We began with a 63-residue minibinder set against a TIM barrel protein from Eubacteriales, or possibly one domain of it.

The target sequence: MKESIHRYFKIGTIQWMSYPGVPVLDTLRKLASDDFFDAIELSQIQNSVERAQAKKLLEQANVTVCYGAQPRLLGPGLNPKALDESEREQAERTLLEAVDEAEYLGAGGIVFLAGKWEAETKEQTYIQLLKTTRKVCSYAAKKGMFVEL

The starting binder: DDTDDDDGITITIIREISLPGRPPRVYVPINKDDGEIFFLFVFPPPGMSNSEIRSILRAHLRR

Folding the sequences together gives this model.
């Protein structure tokens, strides 16, 4: 029953998990041409030519664009709640870059996961996470964008 | 999360923490018993339960 599910809610999928091993643009062409998906979540596209092509494709498909920043953190092992200030700041800078890329691609905001915490250092890591989150939210707010955890 | 297994299809529901006034987004990884995994997310209306989301998705996935 083709139209019934969209009566109830919008549906999306995650670009980098949809077709494992398939390049980003090829995956986007498949997802954007599939009328089942109302939304597509993207993450970092390092090649600027590919990023520009992705932006055009998403605009032409008129899909809702979401941005997941978690791969930007996990790939290089960055921790937004690191007790070391230099390590925390590196994660923060990466998340600010994610906000910029999300804006370029047409997303309304970014999402990232806080990760697991150790019971012994929970209070200190919570303080660090708040520091990072406040700065990322302030930056996104200047652009009219949201941040989700 | 909330996990269900029926007819060899496992539907897991993971709710994100949403900002006030924004539509909630729900991640729904779907595992089939042949090893195939679908990574979906949905924007349900306010108040729709995990059971309702699962029922709607199963009805669409039924063969």
């Amino acid at each position: 029953m083709k139209e019934s599910i969209h009566r109830y809610f919008k549906i999306g999928t995650i670009q980098w998990m949809s077709y494992p091993g398939v390049p980003v643009l090829d995956t986007l062409r498949k997802l954007a041409s599939d009328d089942f998906f109302d939304a597509i979540e993207l993450s970092q596209i390092q090649n600027s030519v590919e990023r520009a092509q992705a932006k055009k494709l998403l605009e032409q498909a008129n899909v809702t664009v979401c941005y997941g920043a978690q791969p930007r953190l996990l790939g290089p092992g960055l921790n937004p709640k690191a007790l070391d200030e230099s390590e925390r700041e590196q994660a923060e800078r990466t998340l600010l870059e994610a906000v910029d890329e999300a804006e370029y691609l047409g997303a309304g905001g970014i999402v990232f996961l806080a990760g697991k915490w150790e019971a012994e250092t929970k209070e200190q890591t919570y303080i660090q996470l708040l520091k990072t989150t406040r700065k990322v939210c302030s930056y996104a707010a200047k652009k009219g964008m949201f941040v989700e955890l | 999360d909330d996990t269900d297994d029926d007819d060899g299809i496992t539907i897991t529901i993971i709710r994100e923490i949403s900002l006030p006034g924004r539509p909630p987004r729900v991640y729904v990884p779907i595992n089939k018993d042949d090893g195939e995994i679908f990574f979906l997310f949905v924007f349900p209306p306010p108040g729709m339960s995990n059971s309702e989301i699962r029922s709607i998705l199963r009805a669409h996935l039924r063969r």

Every structure and outcome here was computed, and none of the judgments of binding has experimental support.

The binder laid its fourth strand along the target, with Phe41 and the nearby loop residue Phe43 making backbone hydrogen bonds to target Gly12 and Lys10. The Phe41 ring lay against target Gly12, Thr13, Ile14, Ala39, Glu41 and Cys66. On one side, binder Val42, Met48, Ile53, Ile56 and Leu57 gathered around target Phe9. On the other, binder Arg25 and Tyr27 made polar contacts with target Glu41, while binder Glu16 sat near the like charge of target Glu148.

## Round 1: positions 22 and 25

With lysine in place of Arg22 and phenylalanine in place of Arg25, the binder ended up weaker in prediction. Its loop residue Arg22 had rested on target Phe146, and Arg25, in the third strand, had formed a salt bridge with target Glu41. The variant could not be placed reliably. Phenylalanine cannot pair with a carboxylate, which may explain the loss, although the lysine could also have contributed.

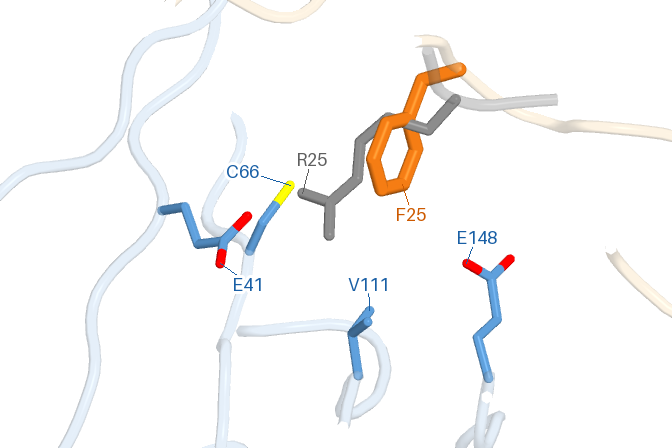
Phenylalanine in place of Arg25 near target Glu41, Cys66, Val111 and Glu148, with the old side chain gray, the new one orange and target residues blue. These views use one predicted model apiece and draw its polar contacts as dashes; some don't hold up in repeat predictions, and the text doesn't count them.

## Round 2: position 39

With histidine in place of Phe39, predicted binding resembled that of the working design, still our starting sequence. Both residues, in the fourth strand, lay against target Met17 and made a backbone hydrogen bond to target Thr13. A smaller, more polar ring apparently served equally well, but it was not kept.

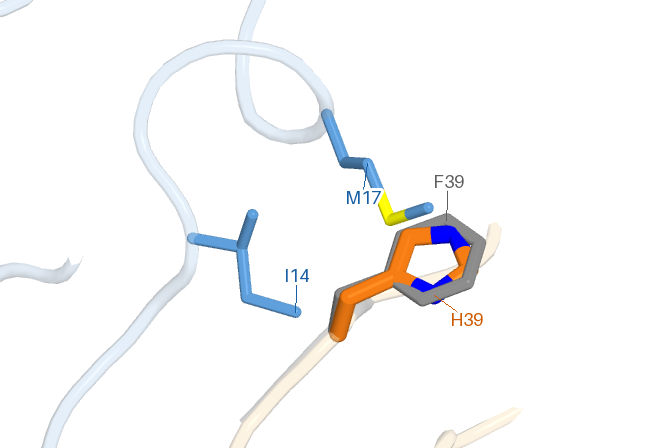
Histidine in place of Phe39, beside target Ile14 and Met17.

## Round 3: positions 40 and 48

Next came isoleucine in place of Leu40 and leucine in place of Met48, and the computed verdict was an impaired binder. Leu40 had touched target Phe37 from the fourth strand, and Met48 had reached target Phe9 from a loop. No dependable arrangement emerged afterward. Both changes preserved hydrophobicity but altered branching, so shape may have mattered at either site.

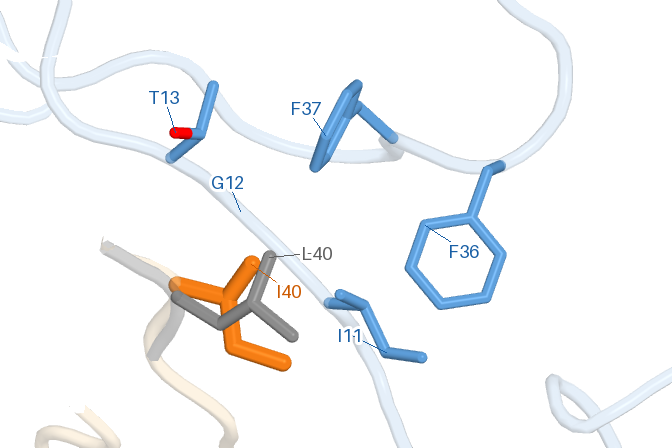
Isoleucine in place of Leu40, near target Ile11, Phe36 and Phe37.

## Round 4: position 45

Carrying valine in place of Pro45, the binder formed a weaker predicted interaction than the working design. This loop proline had only grazed target Tyr8 and Phe9, yet without it the model found no convincing complex. Those contacts hardly explain the result. Perhaps proline's restricted backbone helped shape the loop between the fourth strand and the helix.

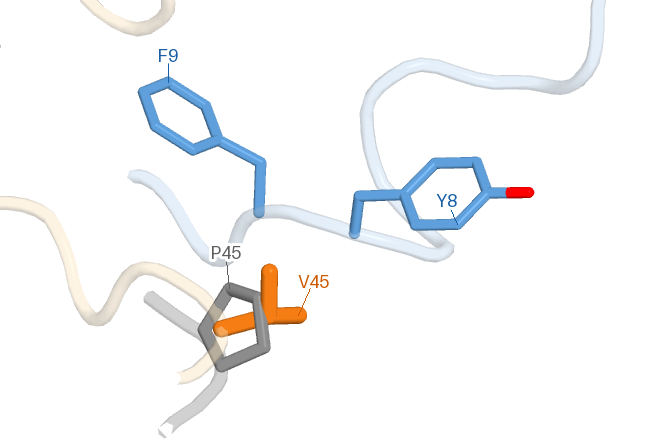
Valine in place of Pro45, beside target Tyr8 and Phe9.

## Round 5: positions 43 and 56

We evaluated isoleucine in place of Phe43 with methionine in place of Ile56, and this binder was predicted to bind more weakly. Phe43 had lain against target Lys10 and bonded to its backbone, while Ile56, on the helix, had covered target Ile5, Tyr8 and Phe9. The variant's position was uncertain. Losing a flat ring or making the helix contact more flexible could each have loosened the fit.

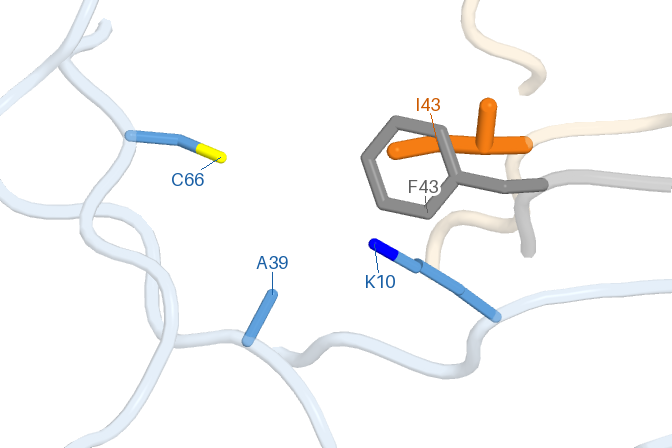
Isoleucine in place of Phe43, near target Lys10, Ala39 and Cys66.

## Round 6: positions 3 and 16

Given aspartate in place of Thr3 and serine in place of Glu16, the binder was expected to bind much like the working design. Position 3 had no lasting target contact either way. In the second strand, serine replaced the charge repulsion with a hydrogen bond to target Glu148. Binder Leu19 gained contact with target Cys137 and a backbone bond to Val147, and binder Pro20 met target Phe146. These attractive contacts brought no clear benefit, and neither change was retained.

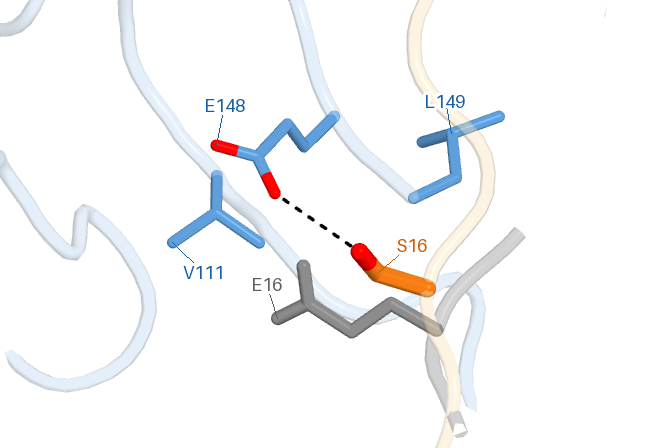
Serine in place of Glu16, near target Val111, Glu148 and Leu149.

## Round 7: position 29

With leucine in place of Pro29, predicted binding far surpassed that of the working design. Neither residue at this third-strand position steadily touched the target. Instead, in the second strand, binder Arg15 gained a hydrogen bond to the backbone of target Phe112, binder Ile17 settled against target Val111 and Glu148, and binder Glu16 lost its unfavorable closeness to Glu148.

Proline lacks the backbone NH used in strand pairing, so replacing it plausibly let the binder's sheet sit better. This variant became the working design.

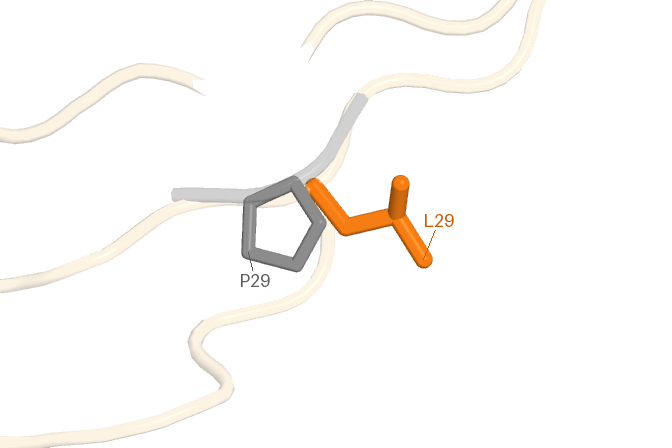
Leucine in place of Pro29, with no target residue close enough to draw.

## Round 8: position 41

For tyrosine in place of Phe41, the computed verdict was a severely impaired binder. The phenylalanine had occupied the center of the site, over target Gly12 and between Ile14, Ala39 and Cys66. With tyrosine, no credible complex appeared. The only addition was a hydroxyl, suggesting that this spot lacked room or a hydrogen-bond partner for it.

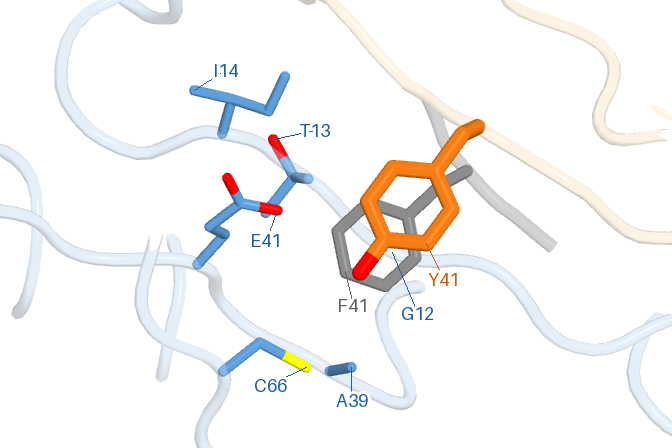
Tyrosine in place of Phe41, among target Gly12, Thr13, Ile14, Ala39, Glu41 and Cys66.

## Round 9: position 41

Carrying methionine in place of Phe41, the binder formed a predicted interaction that roughly matched the working design's. Methionine kept the backbone bond to target Gly12 and contacts with Gly12, Thr13, Ala39 and Glu41. It lost target Ile14 and Cys66, while binder Phe43 picked up target Ala39. A flexible nonpolar chain could apparently stand in for the ring, but we kept phenylalanine.

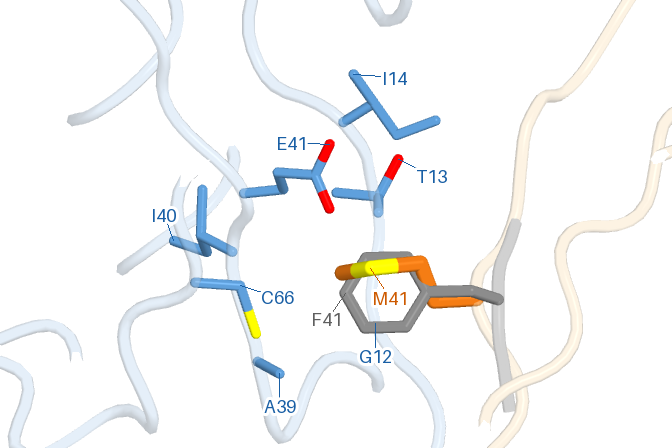
Methionine in place of Phe41, among target Gly12, Thr13, Ile14, Ala39, Glu41 and Cys66.

## Round 10: positions 39 and 55

We evaluated methionine in place of Phe39 with asparagine in place of Ser55, and predicted binding was about as strong as before. In this working design, Phe39 touched only target Met17. Methionine also reached target Ile14, and binder Leu40 gained target Ile11. Helix position 55 had no consistent contact in either form. The extra packing yielded no evident advantage, so the pair was dropped.

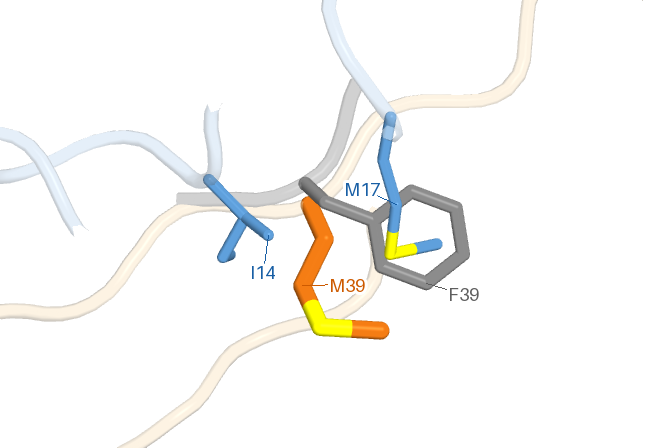
Methionine in place of Phe39, beside target Ile14 and Met17.

## Round 11: positions 39 and 43

With tryptophan in place of Phe39 and aspartate in place of Phe43, the binder ended up much weaker in prediction. Tryptophan kept target Met17 and added hydrogen bonds to Thr13, Ile14 and Ser18. Aspartate preserved the contacts with target Lys10 and added a bond to its backbone. Binder Phe38 and Val42 gained target Tyr19 and Ile11, respectively.

However, binder Arg15 and Ile17 lost the contacts acquired in round 7. Either change may have shifted the binder, gaining locally at the second strand's expense.

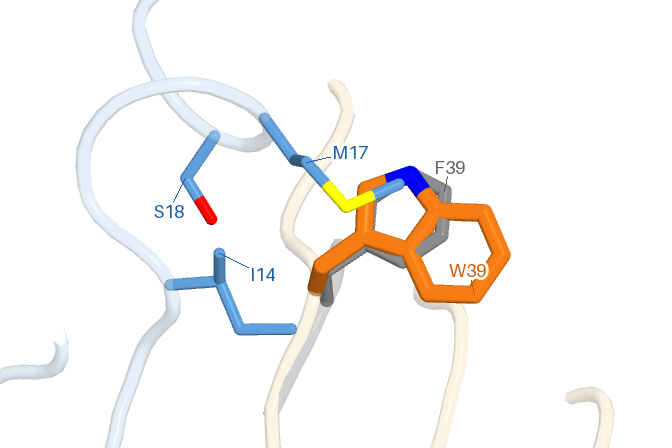
Tryptophan in place of Phe39, near target Ile14, Met17 and Ser18.

## Round 12: positions 40 and 41

With phenylalanine in place of Leu40 and tryptophan in place of Phe41, predicted binding trailed far behind the working design's. The original neighbors had met target Phe37 and the surface around target Gly12, respectively. Their larger replacements left the placement unresolved. Crowding along the fourth strand was a plausible cause, though we could not assign it to one residue.

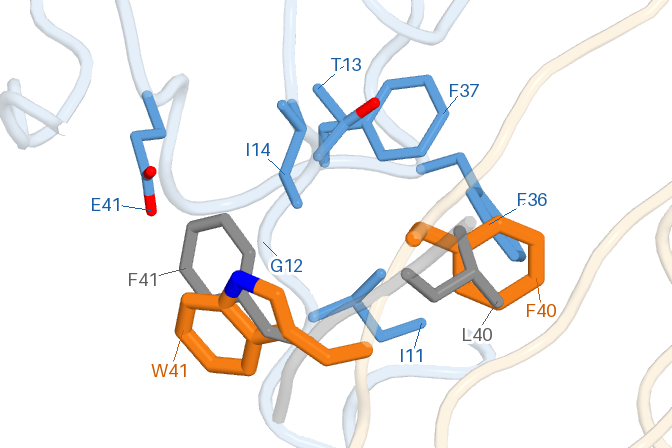
Phenylalanine in place of Leu40 and tryptophan in place of Phe41, near target Gly12, Ile14, Phe37 and Glu41.

## Round 13: positions 19 and 39

For isoleucine in place of Leu19 and histidine in place of Phe39, the computed verdict was an improved binder. In its loop, isoleucine lay against target Glu148 just as leucine had. Histidine kept target Met17 and restored the backbone hydrogen bond to target Thr13, which the working design lacked. That bond may have helped, but histidine alone had been neutral in the starting sequence, so the credit belonged to the pair. Both joined Leu29 in the working design.

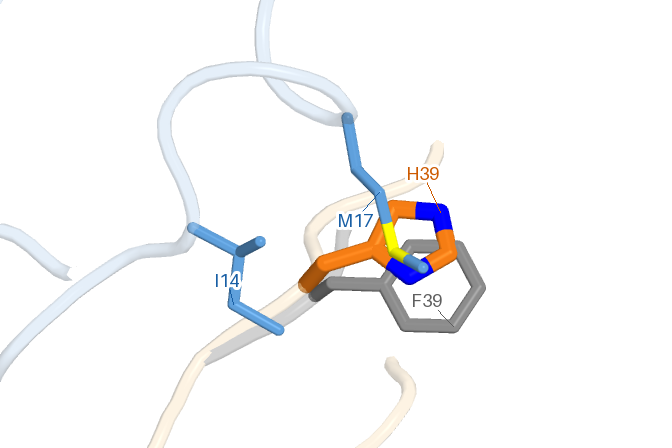
Histidine in place of Phe39, next to target Ile14 and Met17.

## Round 14: positions 15 and 53

Carrying tryptophan in place of Arg15 and leucine in place of Ile53, the binder formed a far weaker predicted interaction. Arginine had bonded to the backbone of target Phe112 and touched Leu113. Tryptophan spread over target Val111, Phe112 and Leu113 but lost that bond. On the helix, leucine only brushed target Phe9, where isoleucine had packed. Either loss could have outweighed the added hydrophobic contact.

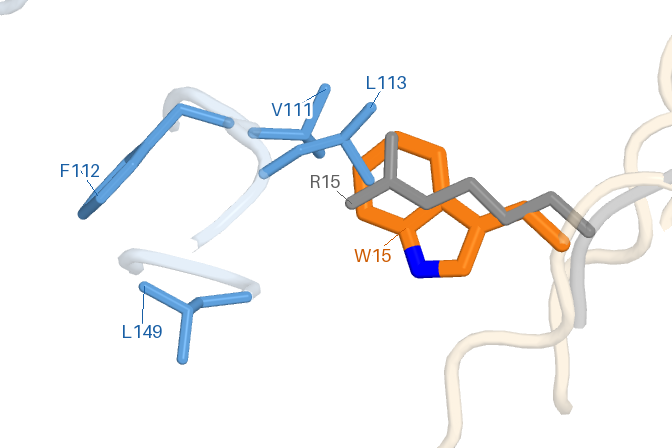
Tryptophan in place of Arg15, near target Val111, Phe112, Leu113 and Leu149.

## Round 15: position 41

We evaluated tyrosine in place of Phe41 in the updated working design, and it was predicted to bind much more weakly. Phenylalanine had held its usual contacts around target Gly12, whereas tyrosine again gave no trustworthy placement. Seeing this in two backgrounds strengthened the inference that the hydroxyl did not fit.

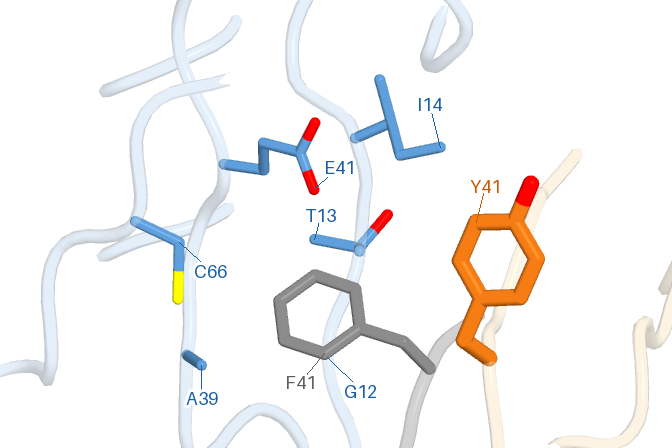
Tyrosine in place of Phe41, near target Gly12, Ile14, Ala39, Glu41 and Cys66.

## Round 16: positions 41 and 48

Given tryptophan in place of Phe41 and leucine in place of Met48, the binder ended up far weaker in prediction. The old residues had covered target Gly12 and Phe9, respectively, and the new complex could not be modelled with confidence. Excess bulk at 41 would fit the tyrosine results, but each of these changes had appeared in another unfavorable pair, and neither was tested alone.

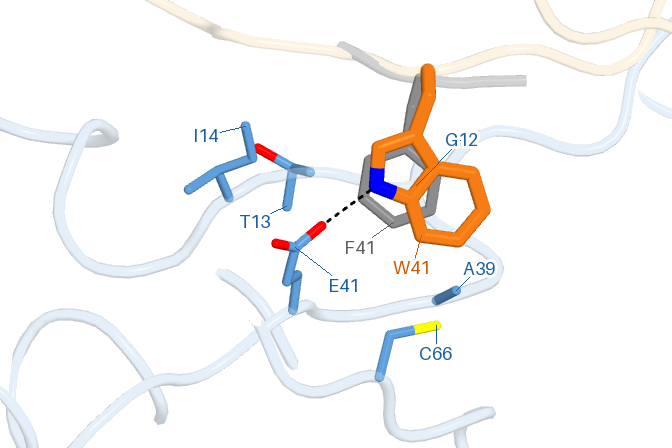
Tryptophan in place of Phe41, among target Gly12, Thr13, Ile14, Ala39, Glu41 and Cys66.

## Round 17: positions 42 and 43

With leucine in place of Val42 and tyrosine in place of Phe43, predicted binding fell well short of the working design's. Valine had rested on target Phe9 and phenylalanine on target Lys10. The variant found no well-defined position. Leucine is longer and less inclined to form strands, and tyrosine adds a polar tip, so either might have disturbed the end of the fourth strand.

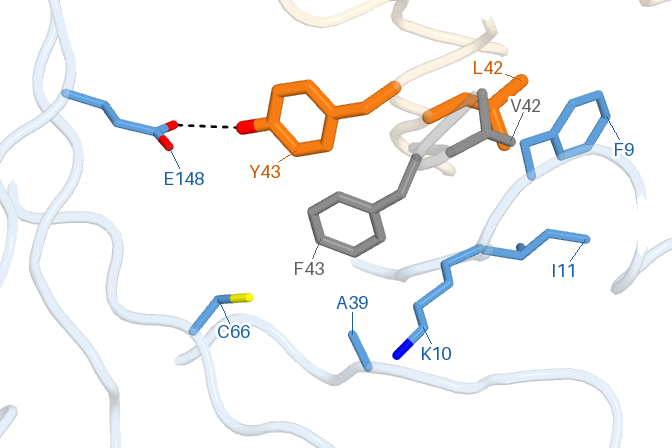
Leucine in place of Val42 and tyrosine in place of Phe43, near target Phe9, Lys10, Ile11 and Ala39.

## What the predictions favored

The best design came from round 13, carrying Ile19, Leu29 and His39. Its interface was modelled confidently, and its predicted binding was far better than the start's.

The final binder: DDTDDDDGITITIIREISIPGRPPRVYVLINKDDGEIFHLFVFPPPGMSNSEIRSILRAHLRR

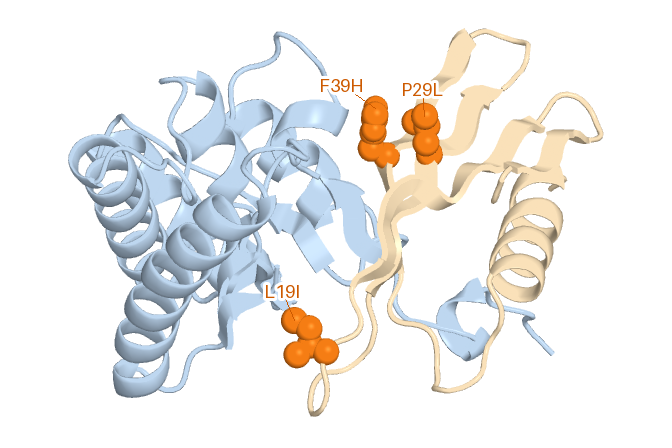
The final complex, with the target pale blue, the binder pale orange and side chains that differ from the start as orange spheres.

For this target, the predictions favored backbone pairing with its Gly12 and Lys10, with phenylalanine or methionine at binder position 41. Around target Phe9, they favored the original hydrophobic set of binder Val42, Met48, Ile53, Ile56 and Leu57, with Phe43 and Pro45 in the connecting loop. Position 39, beside target Met17, was more forgiving, accepting phenylalanine, histidine or methionine.

Across the site, the preferred design offered positive charge to the target's acids, with binder Arg25 pairing with Glu41 and Glu148, and binder Arg22 with Glu148. Binder Tyr27 bonded to target Glu41, Arg15 supplied a donor to the backbone of target Phe112, and Ile17 gave target Val111 a nonpolar partner.

The predictions argued most clearly against tyrosine at binder position 41, replacing Pro45 with valine, and keeping proline in the strand at 29. Tryptophan at 15, 39 or 41 also warranted caution, though it was only tested in pairs. Above all, they favored a sheet that engaged the target with both its second and fourth strands over one that merely added local contacts.